Scientist: The target is a large polyvalent protein associated domain-containing protein from Oscillospiraceae: MILTINEDAYRFKTLSEFKSSMSRGGDVEFKWKGTDYTLSSIWPNEKMKFSIGPCTRVEKDCTVYDTVDELLEYKVGGDRLRDIITQAEIIDRTL

The starting nanobody, numbered sequentially like the target, is: QVQLQESGGGLVQPGGSLRLSCAASGLIFFLHTRSWYRQAPGKERELVATTDVFGTSLQYADSVKGRFTISRDNAKNTVSLQMNSLKPEDTAVYYCNLEKRLYDGPLHYWGQGTQVTVSS

Structure prediction before any mutation:
């Protein structure tokens, strides 16, 4: 019962909620079609940017975007992030 | 959620060495600034060593430069502190810290601490 509450707290119900979380500087770990992805705000040269890729520890596997709108066009296994993020399993995120 | 567990503390003679380790679980470890702090009895907690998100900047307290080395292993979600040429003034509880920069301020995560005692 308690675990169900935590899963609901992580889920993004709307794209607006997702954009707000990312603009605040939040991080997300999510699963889509059996693959884990890492999505992060980062601060190169004091400017917030957004990094996304499969859950790996290798920087070259990540793509960096300047804006959340550009980030939303990232292809997650052939699907656009904007189309799937509200339905994806959120493993963990900044609340 | 992020959880941190320190290990490697203990009693050592002056001139000896210890290696502290901090294992992290939860949200992506490599996306946080990683630091070691210490607190001796009656003193405020002080920064000992830090490495930024990408490992491109390493900072050390003046009192430990040349003797301590911070390192990380992103594959194992760990950060370590190699402490060489230990002195009695290094005696303290050592804490692992992760920091995530947010728009409205930093978010810190702390371990429970591990005791380091340097004594004859």
């Amino acid at each position: 019962m308690i675990l169900t509450i935590n899963e609901d707290a992580y889920r993004f119900k709307t794209l607006s909620e997702f954009k707000s979380s990312m603009s605040r500087g939040g991080d997300v770990e999510f699963k889509w079609k059996g693959t884990d992805y890492t999505l992060s705000s980062i601060w190169p040269n004091e400017k917030m940017k957004f990094s996304i890729g499969p859950c790996t520890r290798v920087e070259k596997d990540c793509t960096v975007y300047d804006t959340v709108d550009e980030l939303l066009e990232y292809k997650v296994g052939g699907d656009r992030l904007r189309d799937i993020i509200t339905q994806a399993e959120i493993i963990d995120r900044t609340l | 959620q992020v959880q941190l567990q320190e290990s490697g503390g203990g009693l050592v003679q002056p001139g000896g060495s210890l290696r502290l380790s901090c294992a992290a679980s939860g949200l992506i470890f490599f996306l946080h600034t990683r630091s070691w702090y210490r607190q001796a009895p009656g003193k405020e907690r002080e920064l000992v060593a830090t490495t930024d998100v990408f490992g491109t900047s390493l900072q050390y307290a003046d009192s430990v430069k040349g003797r301590f080395t911070i390192s990380r292993d992103n594959a194992k979600n760990t950060v370590s502190l190699q402490m060489n040429s230990l002195k009695p003034e290094d005696t303290a509880v050592y804490y692992c810290n992760l920091e995530k920069r947010l728009y409205d301020g930093p978010l810190h995560y702390w371990g429970q601490g591990t005791q380091v005692t340097v004594s004859s």

Colleague: Every structure and binding outcome here is computed, not measured.

Scientist: I'm thinking about R101→V in the binder's CDR3. Worth it?

Colleague: Probably not; binding is predicted to fall. R101 lies against target W43 and forms a salt bridge with E46. Valine has neither the reach nor the charge, and the variant has no reliable pose.

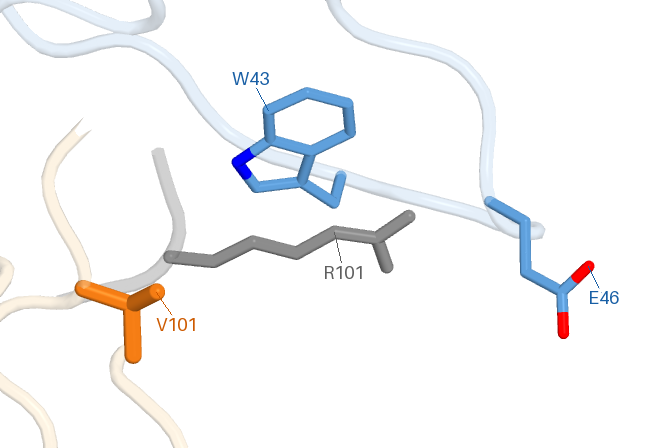
R101→V beside target W43 and E46, with the old side chain gray, the new one orange and target residues blue. Each close-up shows one of several predicted models, with close polar atoms joined by dashes; the text counts only contacts that most of the models share.

Scientist: Do R101→L and L102→F together bring stronger binding than the running best?

Colleague: No, predicted binding weakens, and the docking is uncertain. Leucine cannot pair with target E46. The binder's L102 normally touches target G25, but phenylalanine's effect there can't be separated from the loss of arginine.

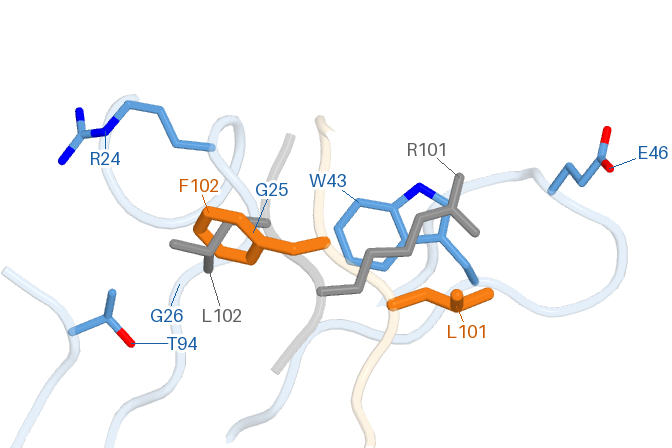
R101→L and L102→F near target G25, W43 and E46.

Scientist: Does the I28→P variant, in CDR1, bind more tightly than the running best?

Colleague: No, about as tightly, by prediction. I28 rests on target T38, whereas proline only grazes T38 and S40. Binder H32 gains a hydrogen bond to target D27, perhaps compensating. The mutation is not kept.

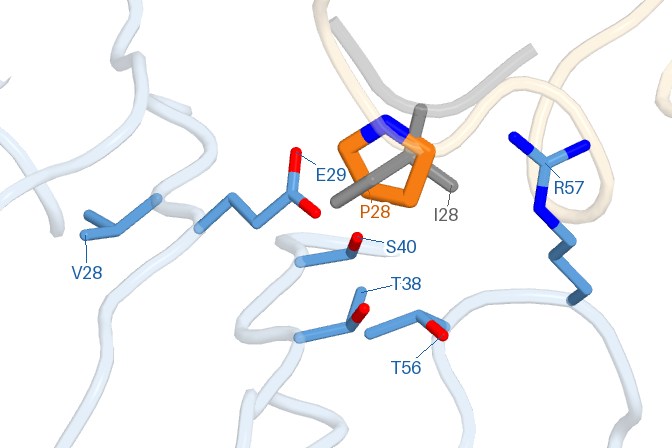
I28→P near target T38 and S40.

Scientist: If the running best acquires L31→V and R101→Y, which way would binding move?

Colleague: Downward, most likely, with no dependable pose predicted. CDR1's L31 only brushes target T38 and S40, so I suspect position 101, where tyrosine cannot replace the salt bridge.

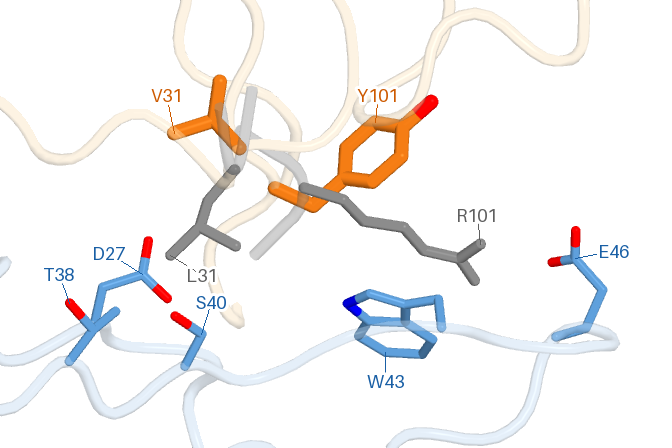
L31→V and R101→Y, laid onto the earlier pose, with target T38, S40, W43 and E46.

Scientist: Is the R101→I variant a stronger binder than the running best, or a weaker one?

Colleague: A weaker one, the model says, and it cannot be placed with confidence. Greasy bulk apparently doesn't replace a long, charged side chain that serves both target W43 and E46.

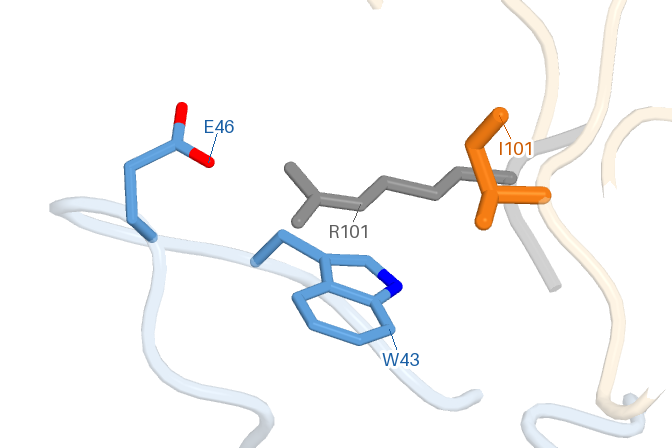
R101→I, laid onto the earlier pose, beside target W43 and E46.

Scientist: What about V53→E in CDR2? Worth it?

Colleague: Probably, yes. A gain is predicted, making this the running best. Neither side chain holds a steady target contact, so no direct interaction explains it. The pose shifts, and binder F29 takes over from I28 against target T38.

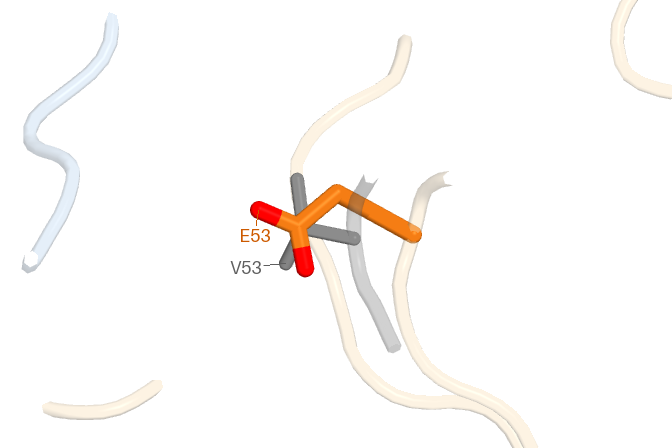
V53→E, with no target residue close enough to draw.

Scientist: Does F30→H in CDR1 strengthen binding?

Colleague: No, it is predicted to weaken. F30 sits against target T38 and S40, while histidine meets I42 instead, and binder K100 loses its hydrogen bond to the backbone of target G25. The larger, less polar ring may seat this loop better.

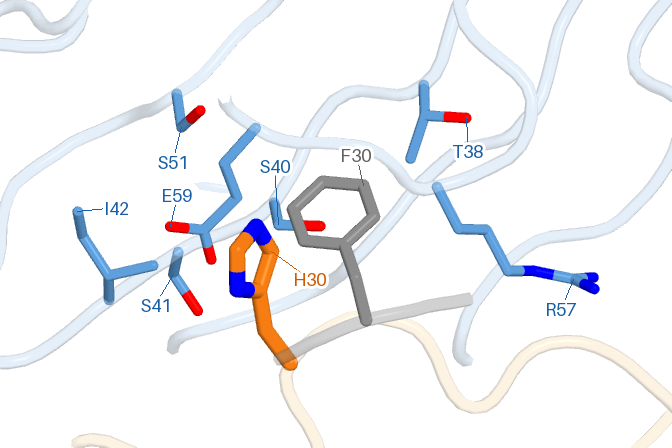
F30→H among target T38, S40 and I42.

Scientist: Does the L102→I variant bind more tightly?

Colleague: Less tightly, in the prediction. Leucine fits against target R24 and G25, while isoleucine yields no convincing pose. Branching next to the backbone may suit this spot poorly.

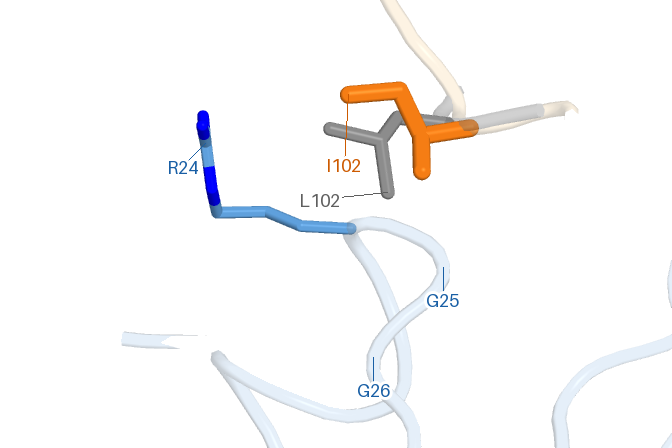
L102→I beside target R24, G25 and G26.

Scientist: Suppose the running best acquires L27→S, L102→W and L107→V. Where would binding go?

Colleague: Upward, the model predicts, and all three are carried forward. In CDR1, serine gives up leucine's packing with target D27, D92 and R93 and its backbone hydrogen bond to D92, which it now just grazes. In CDR3, tryptophan spans target G25 and T94, while position 107 loses a faint touch on T94. The pose shifts, bringing binder I28 against target D27, V28 and E29. This trial alone can't assign the credit.

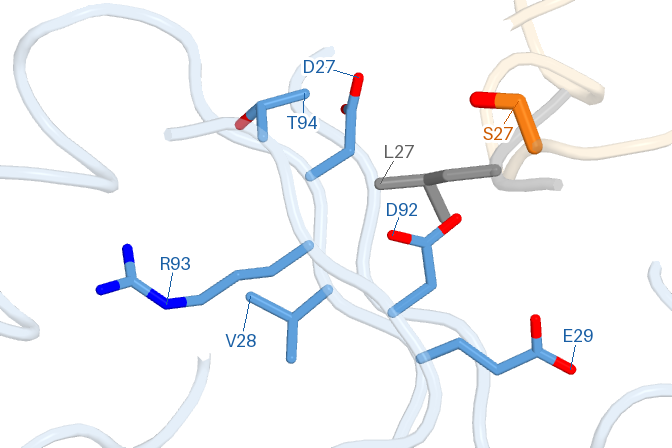
L27→S near target D27, D92 and R93.

Scientist: With L31→R and R101→S, is the binder stronger or weaker?

Colleague: Much weaker, as modelled, with no trustworthy pose. L31 lies on target S40, and R101 now adds a backbone hydrogen bond to its contact with target W43. Serine cannot make the E46 salt bridge, though the new charge at 31 may also hurt.

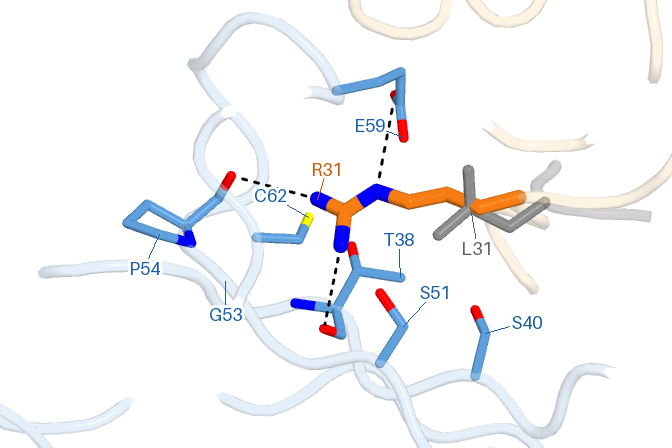
L31→R near target T38, S40 and E59.

Scientist: I'm considering W102→L, back to the original. Worth it?

Colleague: Probably not; expected binding drops. Leucine keeps the contact with target G25 but loses T94. That suggests the broad ring contributes to the earlier gain by covering both.

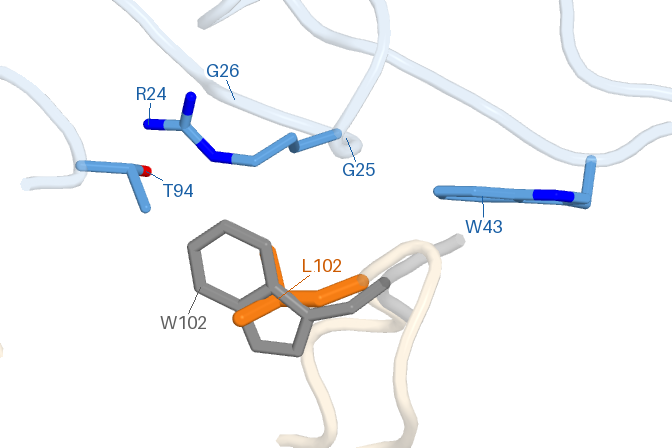
W102→L near target G25 and T94.

Scientist: Do R34→M and Y103→V give stronger binding than the running best?

Colleague: Yes, stronger binding is predicted, and both stay. Position 34, in CDR1, has no steady target contact either way. In CDR3, V103 keeps tyrosine's backbone-to-backbone hydrogen bond with target R24 and its packing against R24 and M48, and adds W43. Binder L31 and framework N74 gain contacts with target R57, while binder F30 and I28 lose some of theirs. Compact valine may nestle better, but either mutation could be responsible.

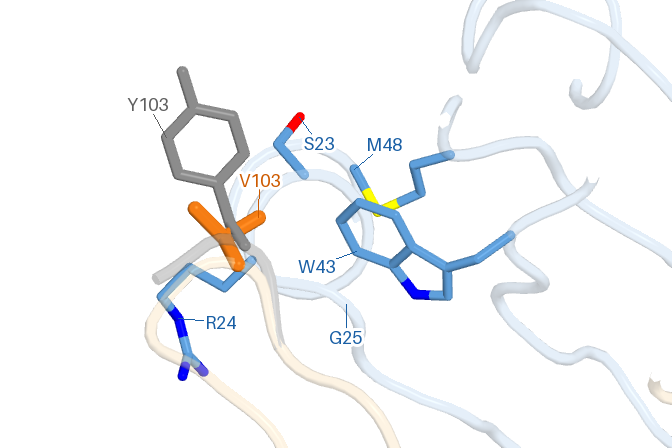
Y103→V among target R24, W43 and M48.

Scientist: Does the H32→T variant, in CDR1, hold the target more tightly?

Colleague: No, far less tightly by prediction, and its placement is unreliable. H32 only skims target R57, so the contacts don't explain this. It might support the loop's shape.

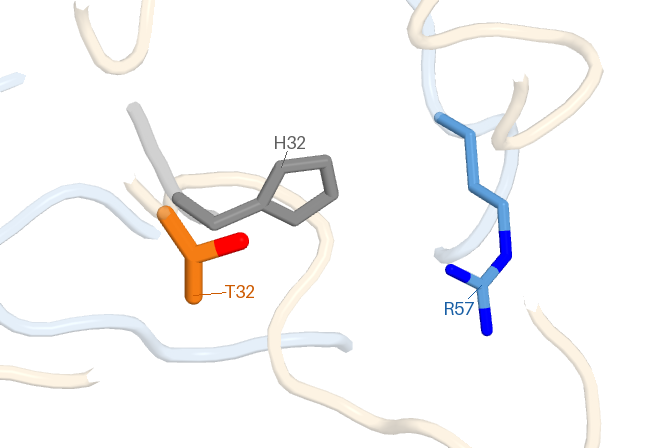
H32→T near target R57.

Scientist: If the running best takes on W102→Y, which way does binding move?

Colleague: Upward, in the model, so tyrosine stays. Tryptophan covers target G25, G26, T94 and L95. Tyrosine keeps G25 and T94 and adds a hydrogen bond to target D27, plausibly worth more than the lost coverage. Binder K100 also settles against D27 and trades a hydrogen bond to the target's G25 backbone for one to the S41 backbone, though binder E53 and N74 each lose a hydrogen bond.

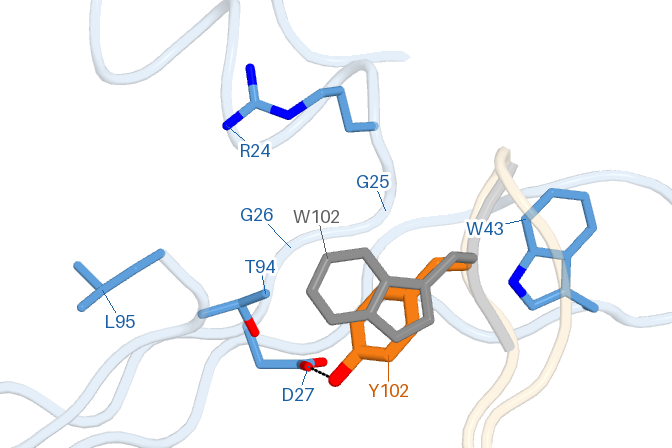
W102→Y near target G25, D27 and T94.

Scientist: Does K100→L in CDR3 make a stronger binder or a weaker one?

Colleague: A far weaker one, predicted without any settled pose. Lysine forms a salt bridge with target D27 and hydrogen bonds to both the side chain and backbone of target S41. Leucine's side chain can supply none of these.

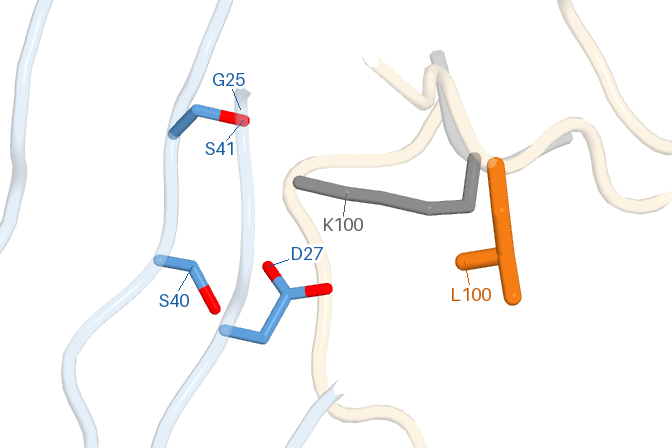
K100→L, laid onto the earlier pose, near target D27 and S41.

Scientist: How about R101→F? Worth it?

Colleague: Probably not; a steep fall is predicted. The contacts with target W43 and E46 vanish, and phenylalanine merely brushes target T94 and L95. Binder N77 also loses its hydrogen bond to target R57, and K100 its packing against target D27. Arginine seems to hold the whole binder in register.

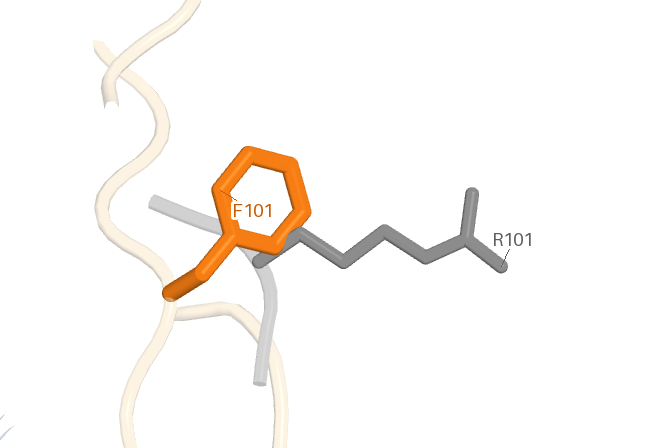
R101→F, with the old binder laid onto the new pose and no target residue close enough to draw.

Scientist: Do the reversions E53→V, V103→Y and V107→L strengthen binding?

Colleague: No, computed binding weakens, so none is kept. Position 53 touches target I42 either way, and 107 has no steady contact. Tyrosine at 103 retains target R24 but loses W43 and M48, while binder Y102 loses target D27 and T94. A bulky 103 may unsettle its neighbor, though the mutations aren't separated.

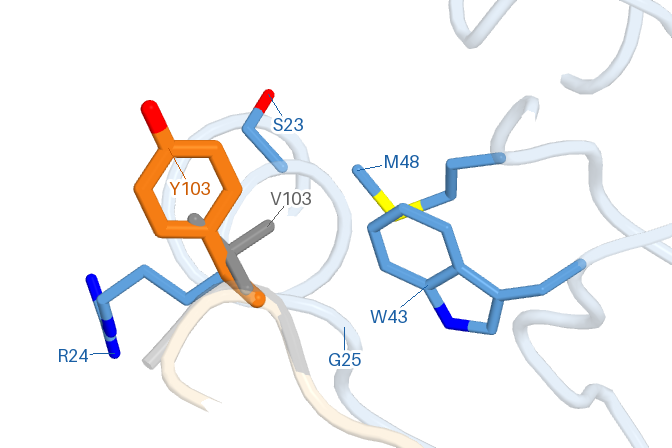
V103→Y near target R24, W43 and M48.

Scientist: Which design is best overall?

Colleague: The one carrying L27→S, R34→M, V53→E, L102→Y, Y103→V and L107→V, predicted to bind far better than the start, with a confidently modelled interface: QVQLQESGGGLVQPGGSLRLSCAASGSIFFLHTMSWYRQAPGKERELVATTDEFGTSLQYADSVKGRFTISRDNAKNTVSLQMNSLKPEDTAVYYCNLEKRYVDGPVHYWGQGTQVTVSS

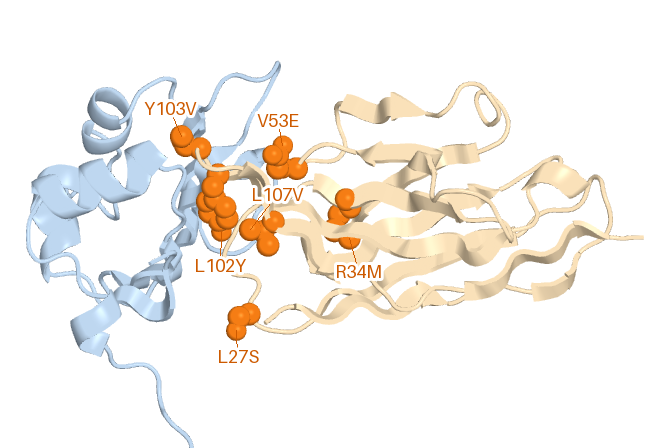
The final complex, with the target pale blue, the binder pale orange and side chains that differ from the start as orange spheres.

Scientist: What does this target want from a binder?

Colleague: The predictions favor a CDR3 with two long, positive side chains: K100 for target D27 and S41, and R101 for target W43 and E46. Beside them, they favor an aromatic ring at 102 spanning target G25 and T94, preferably tyrosine with its hydrogen bond to D27. Position 103 bonds to target R24 through its backbone, and a compact valine appears to suit W43 and M48, though it is never tested alone.

Around that core, the binder's F29, F30 and L31 provide nonpolar packing across a target surface including D27, S40, I42 and R93. Binder F54 meets target E59 and C62, and framework N74 and N77 hydrogen bond to target R57. Glutamate is favored over valine at binder position 53, for no clear contact reason.

The predictions argue against uncharged replacements at 100 or 101, leucine or isoleucine at 102, and histidine at 30. They also disfavor threonine at 32, a reminder that a residue can matter while hardly meeting the target.